Interviewer: The target is an HTH LytTR-type domain-containing protein from Catenibacterium, possibly just one domain of it: MERKLRTTFIVTPTHTYSTSEKLEDLLKRLGETFAMPHRSYIINLKMVQEITKDSALLVDGTSIPISRSYYKTLKDQINNLIP

The starting binder is a nanobody: QVQLQESGGGLVQAGGSLRLSCAASGYIRGINGIAWYRQAPGKEREFVAAIDTDDDTLYADSVKGRFTISRDNAKNTVYLQMNSLKPEDTAVYYCAAFQLGSSGAYSYWGQGTQVTVSS

Computed backbone of the complex, before any changes:
């Protein structure tokens, strides 16, 4: 059974075959338009439709949880990307 | 403000092709992708395809291999090339842009363009 890295919108550890890499280390390689809303997810901020206090809604309708400890960092990251 | 205008819809026989255009005007602040959605009568609006500013794409399973989304930055236009059309593709097609910001999330939608696929 093949598991694929979702490189466009969502990255989780369960979709990576070739590495024991922590998501935090992977995030450093993906660049500043990617974010971790939760310890188990990386998302592409350019494909987010909406952010609430507890979820990120992606353009395809996928809802990704935002843990409380990540929310402020996520909001700060979004604010830093706006000119 | 962002304004989006779709064009290119119409009537086509099954197996045929259409290219939709989504022209954007105005300044888009923040992080954006452009996405296509469609809504058939009596059904909920569903995702079709999206492209971001780095040309990363995503397709709904129902259109993979038949539809291609692309972007022309010089014209601020996103295209949806629809091949091998089926009657089930009949819908109003909308393009949308999403903008995240410090004061909230904003969505911008076009007026829609009708695609009708006859058997």

Where do they meet?

Designer: The site centers on target residues N44 to I51, with V59 and D60 in a nearby loop and a hydrophobic patch around I78 and L81. The binder's CDR2 meets target N44, K46 and M47, its framework Y37 and F47 reach target V59, and its CDR3 covers target V48, Q49 and I78. Numbering is sequential along each chain, not by an antibody scheme. All structures and binding changes here are computed predictions, not observations.

Interviewer: The opening round is D52N/F98Y. How does it fare?

Designer: It is heavily disfavored by the calculation. Binder D52, in CDR2, starts with a hydrogen bond to target N44 and a salt bridge to K46, while F98, in CDR3, lies against target Q49 and V59. The variant has no reliable pose, and this round cannot separate the two substitutions.

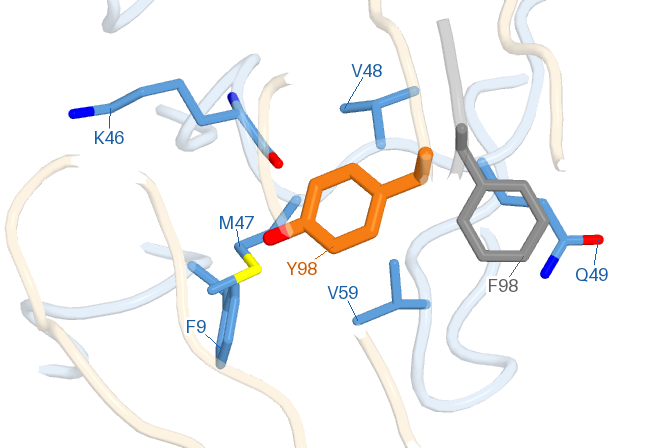
F98Y laid onto the earlier pose, with the old side chain gray, the new one orange and target residues, including Q49 and V59, blue. Throughout, dashed lines are the polar contacts of just the one model drawn; the description keeps to bonds found in a majority of the models.

Interviewer: And F98Y alone?

Designer: Predicted binding is weaker, again with an uncertain pose. Tyrosine adds only a hydroxyl, so the space beside target Q49 and V59 may not suit a longer ring with a polar tip.

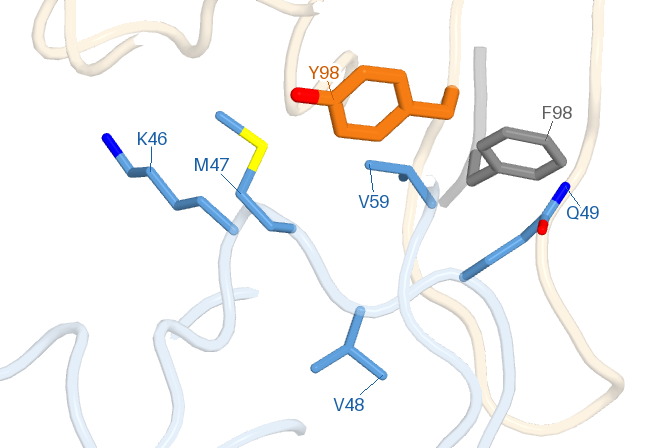
F98Y with target V48, Q49 and V59.

Interviewer: What about I28T, in CDR1?

Designer: Predicted binding is essentially unchanged, and the baseline stays. Neither side chain holds a steady contact. Nearby, the binder trades I31 against target L81 and G33's backbone bond to target K46 for R29 against target P83 and N32 against K46.

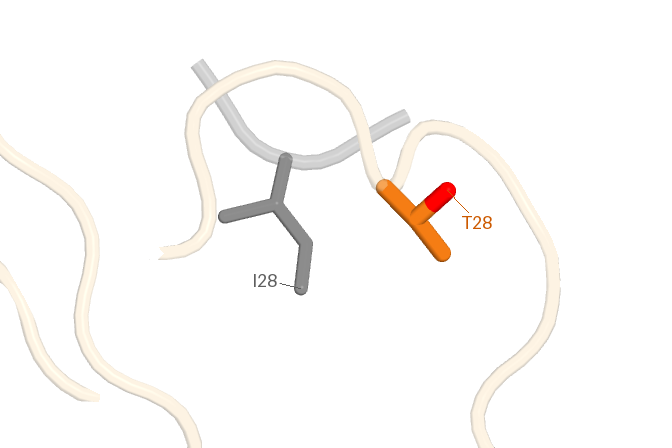
I28T, with no target residue close enough to draw.

Interviewer: Next is L58N, in CDR2.

Designer: That is computed to be very unfavorable. The leucine rests against target F9 and D60, and with asparagine the binder cannot be placed confidently. A polar amide is probably a poor replacement for that nonpolar surface.

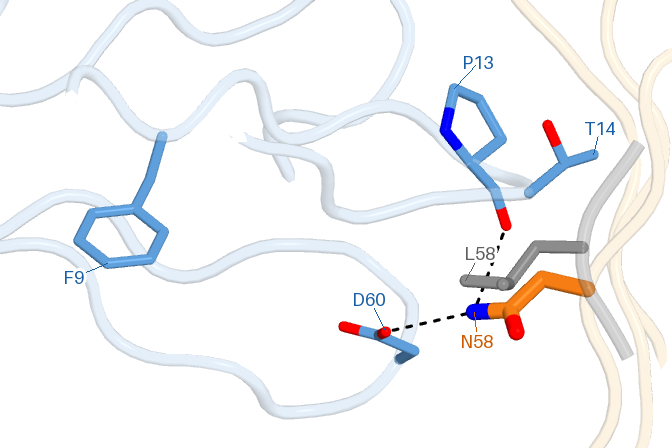
L58N with target F9, P13 and D60.

Interviewer: How about T53S/D56N, in the same loop?

Designer: The pair is favored by the calculation and becomes the baseline. Binder S53 hydrogen-bonds to target K46, which threonine only grazed. N56, like the aspartate before it, just brushes target N44 and M47. This round alone cannot credit either substitution.

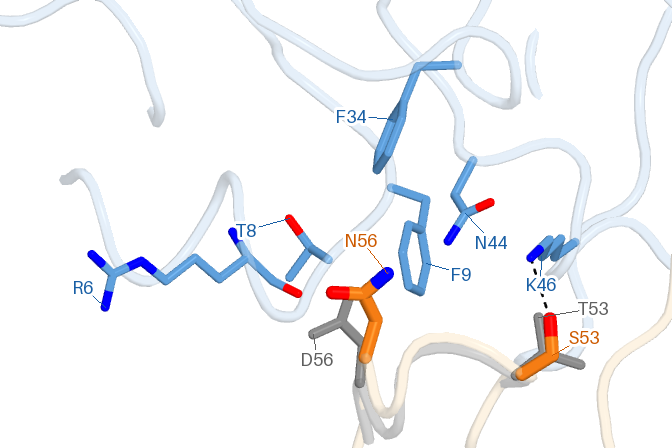
T53S/D56N with target T8, N44 and K46.

Interviewer: What does L58F/L100I do?

Designer: Predicted binding is much weaker. In the baseline, binder L58 meets target D60, and L100, in CDR3, meets target L45 and I78. Both replacements are hydrophobic, yet no dependable pose emerges, suggesting that shape matters at one or both positions.

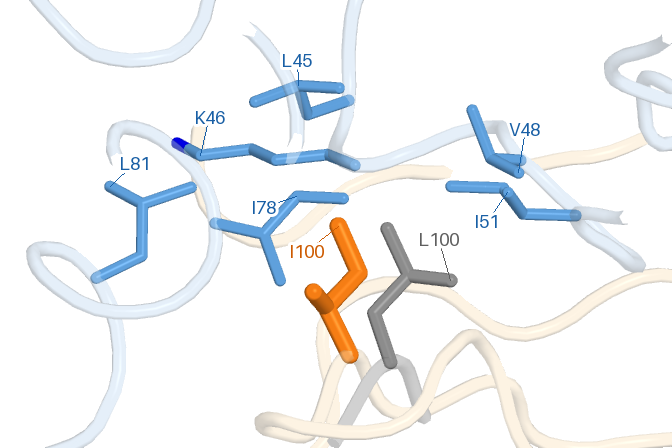
L100I with target L45, V48 and I78.

Interviewer: And D52R/L100F?

Designer: The calculation strongly disfavors it, and the pose is unresolved. Arginine puts a long, positive side chain where aspartate bonded to target N44 beside K46, so repulsion is plausible. The phenylalanine's share is unknown.

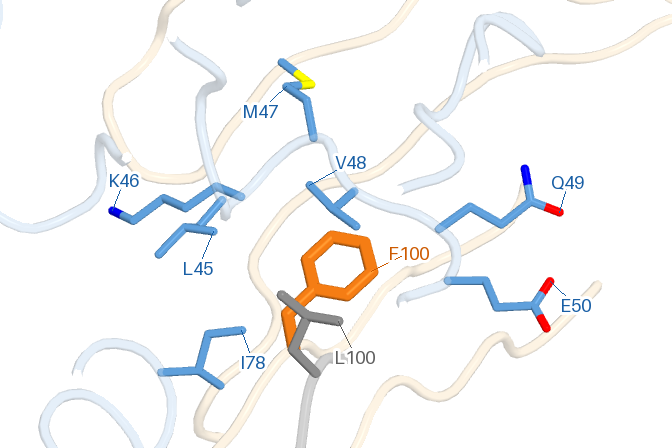
L100F laid onto the earlier pose, with target L45, V48 and I78.

Interviewer: What happens with S53T, restoring the threonine?

Designer: Predicted binding is stronger, making this the baseline. Threonine keeps the hydrogen bond to target K46, while binder L100 exchanges target L45 for E50. Only D56N now differs from the start, so it accounts for the net gain so far.

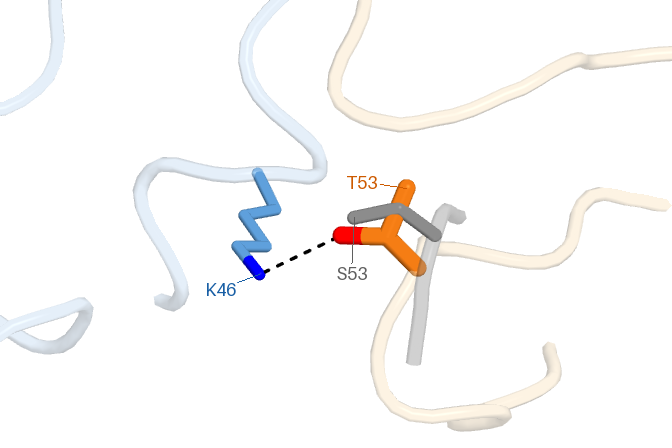
S53T with target K46.

Interviewer: Then L58K?

Designer: It is computed to be highly unfavorable. Leucine's packing against target P13 and D60 disappears, and the binder adopts another pose, with lysine merely skimming target I82. A positive charge might seem suited to D60, but as with asparagine, losing leucine's nonpolar fit seems to matter more.

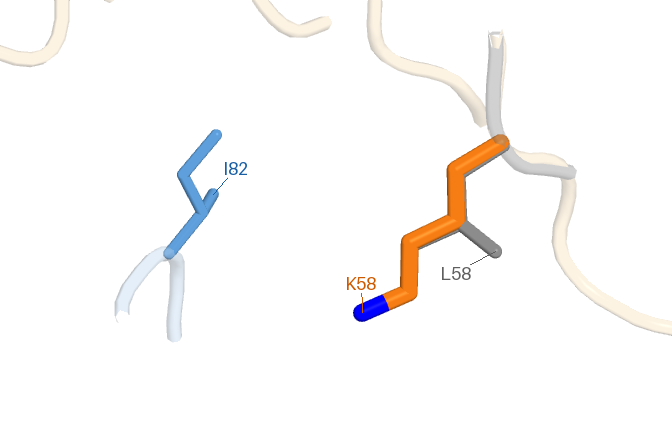
L58K with target I82, the old binder laid onto the new pose.

Interviewer: What about L100W?

Designer: It is favored by the calculation and joins the baseline. Leucine touched target V48, E50 and I78. Tryptophan spreads across V48, I51, I78, L81 and I82, and hydrogen-bonds to the target backbone at L45. The indole's broad face and NH donor probably suit this hydrophobic patch with its available carbonyl. Binder Q99 also gains contact with target P83, while binder L58 loses P13.

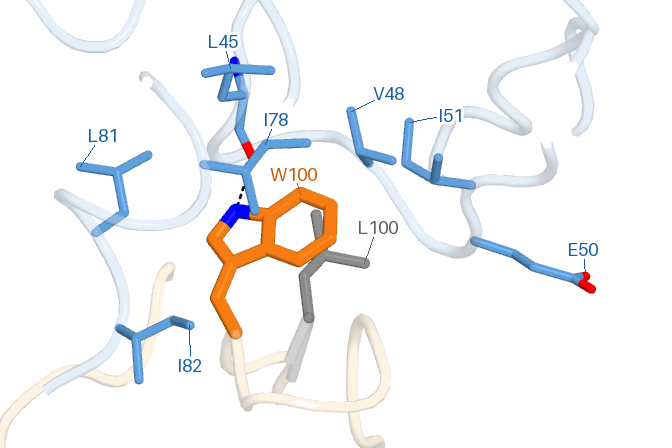
L100W with target L45, V48, I51, I78, L81 and I82.

Interviewer: How does N32D fare, in CDR1?

Designer: Predicted binding is far weaker. The asparagine lies against target K46, and the aspartate variant has no trustworthy pose despite offering an opposite charge. Burying a carboxylate may cost more than the attraction returns.

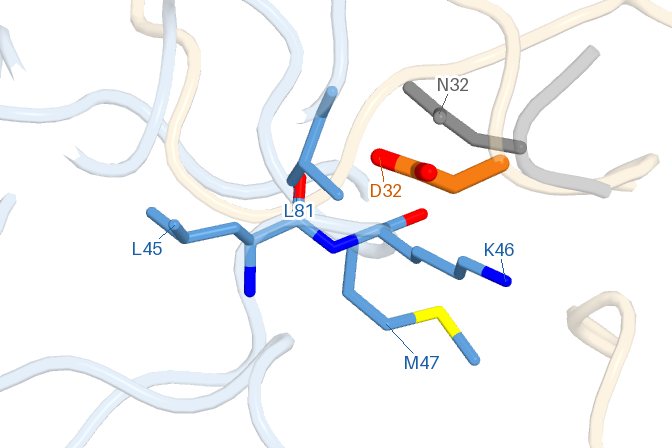
N32D laid onto the earlier pose, with target L45, K46, M47 and L81.

Interviewer: And Q99D, in CDR3?

Designer: It is strongly disfavored by the calculation. Contact with target P83 goes, the pose shifts, and binder W100 loses its bond to target L45 and its packing on L81. A short, acidic neighbor apparently unsettles the tryptophan.

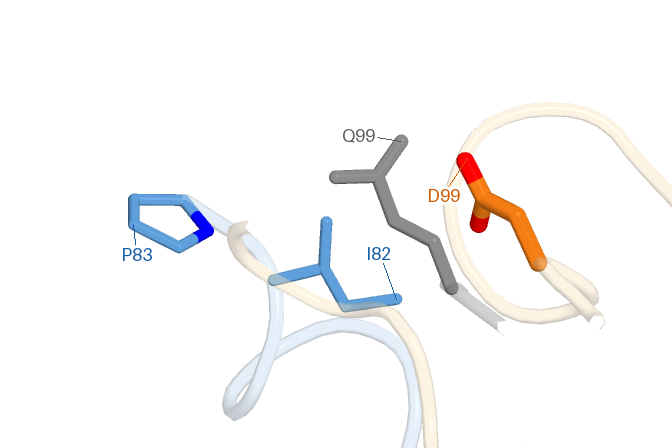
Q99D with target I82 and P83.

Interviewer: What about Q99K?

Designer: That is computed to be about neutral, so glutamine stays. Lysine also leans on target P83, suggesting that reach matters here more than the amide does.

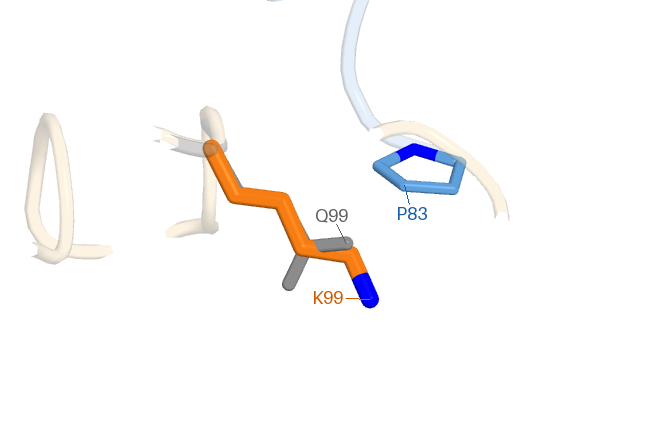
Q99K with target P83.

Interviewer: Back in CDR2, what does N56Q do?

Designer: Predicted binding is weaker. In this baseline, asparagine sits against target T8, whereas glutamine only grazes N44 and M47. Binder Q99 also loses target P83, and W100 loses I82. With aspartate also behind asparagine, the position seems to prefer a short, neutral side chain.

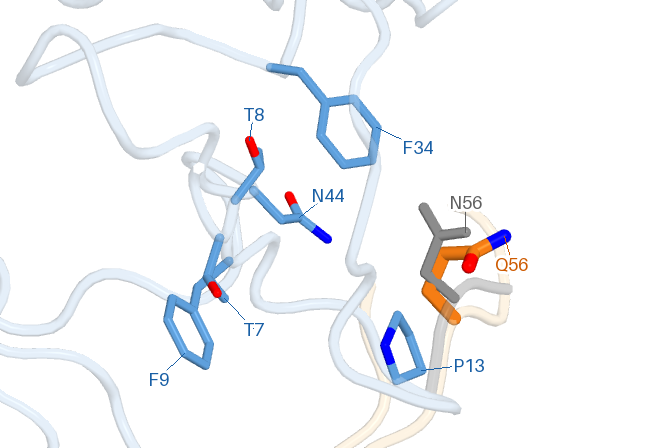
N56Q with target T8, F34 and N44.

Interviewer: And T57K/S102N?

Designer: Predicted binding hardly moves, and neither is kept. Binder T57, in CDR2, uses its backbone to hydrogen-bond with target T8, while lysine just brushes target M47. Position 102, in CDR3, stays marginal to target I82. The contacts don't explain why losing those bonds costs so little.

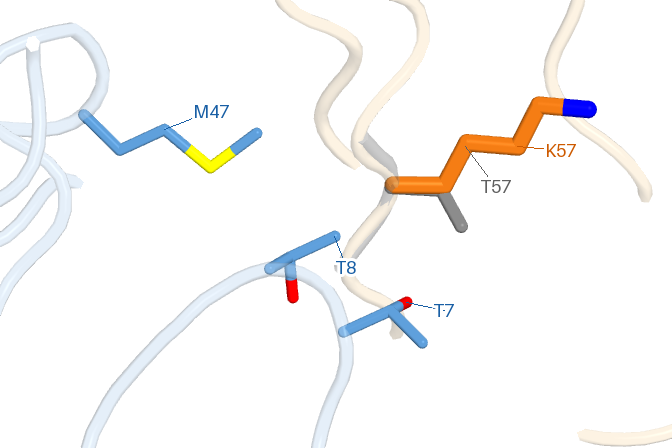
T57K with target T7, T8 and M47.

Interviewer: What about D52N on its own?

Designer: It is computed to be very unfavorable, with no settled pose. Aspartate bonds to target N44 and lies against K46 and M47. Asparagine is nearly the same size, so the negative charge or the second accepting oxygen probably matters.

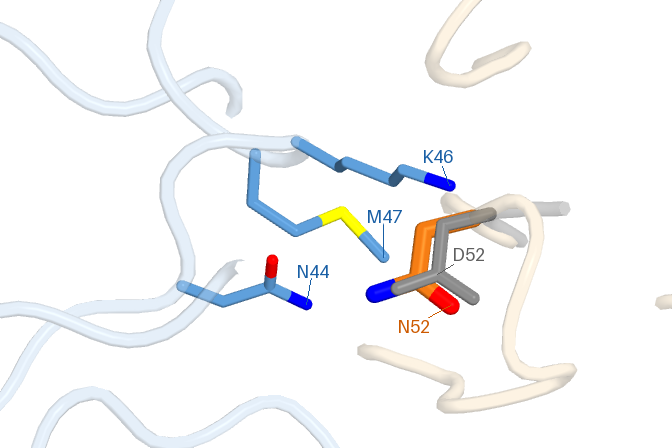
D52N laid onto the earlier pose, with target N44, K46 and M47.

Interviewer: How does G30M/F98S come out?

Designer: Predicted binding is much weaker. Methionine, in CDR1, makes fuller contact with target P83 than glycine did, but serine gives up the ring's packing on target Q49 and V59. Binder Q99 loses target P83 and W100 loses L81, though L58 regains P13. Either substitution could be responsible.

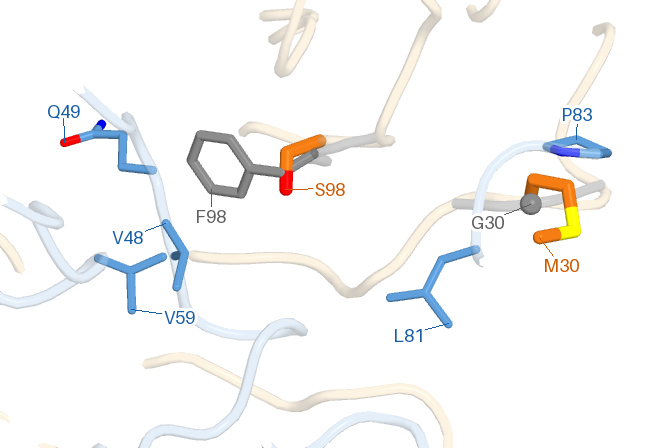
G30M/F98S with target Q49, V59, L81 and P83.

Interviewer: And G30M alone?

Designer: The calculation strongly disfavors it too. Methionine reaches target P83 while binder Q99 loses it, so they may compete for space, or the loop may need glycine's flexibility. The previous loss therefore cannot be pinned on F98S.

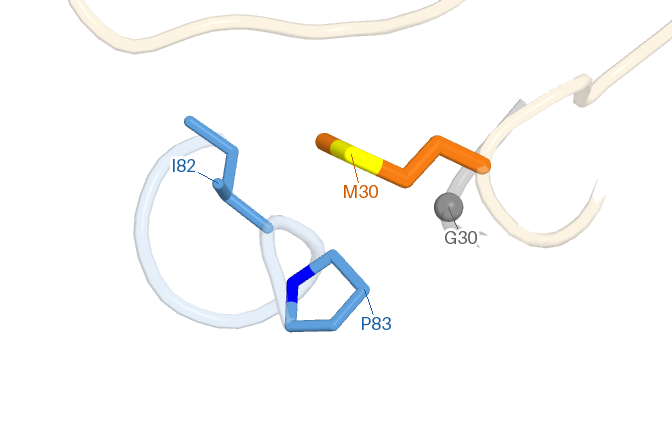
G30M with target I82 and P83.

Interviewer: Which design is best overall?

Designer: D56N/L100W, with far stronger predicted binding than the start and a moderately confident interface: QVQLQESGGGLVQAGGSLRLSCAASGYIRGINGIAWYRQAPGKEREFVAAIDTDDNTLYADSVKGRFTISRDNAKNTVYLQMNSLKPEDTAVYYCAAFQWGSSGAYSYWGQGTQVTVSS

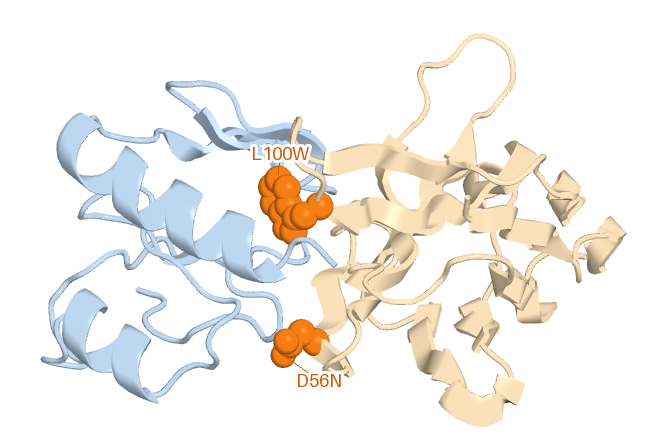
The final complex, target pale blue and binder pale orange, with D56N and L100W as orange spheres.

Interviewer: So what does this target want from a binder?

Designer: In CDR3, the predictions favor tryptophan at 100 to cover the target's hydrophobic patch and bond to its L45 backbone. Beside it they favor phenylalanine at 98, against target Q49 and V59, and a long side chain at 99, glutamine or lysine, reaching target P83. In CDR2, they favor aspartate at 52 by target N44 and K46, threonine over serine at 53, a short neutral amide at 56, and leucine at 58. Binder D54's salt bridge to target K46 and the framework contacts around target V59 persist, but are untested.

The predictions disfavor polar replacements at binder position 58, removing the charge at 52, aspartate at 32 or 99, tyrosine at 98 and methionine at 30. Placing an opposite charge near target K46 or D60 is not enough by itself, as the side chain apparently has to fit too.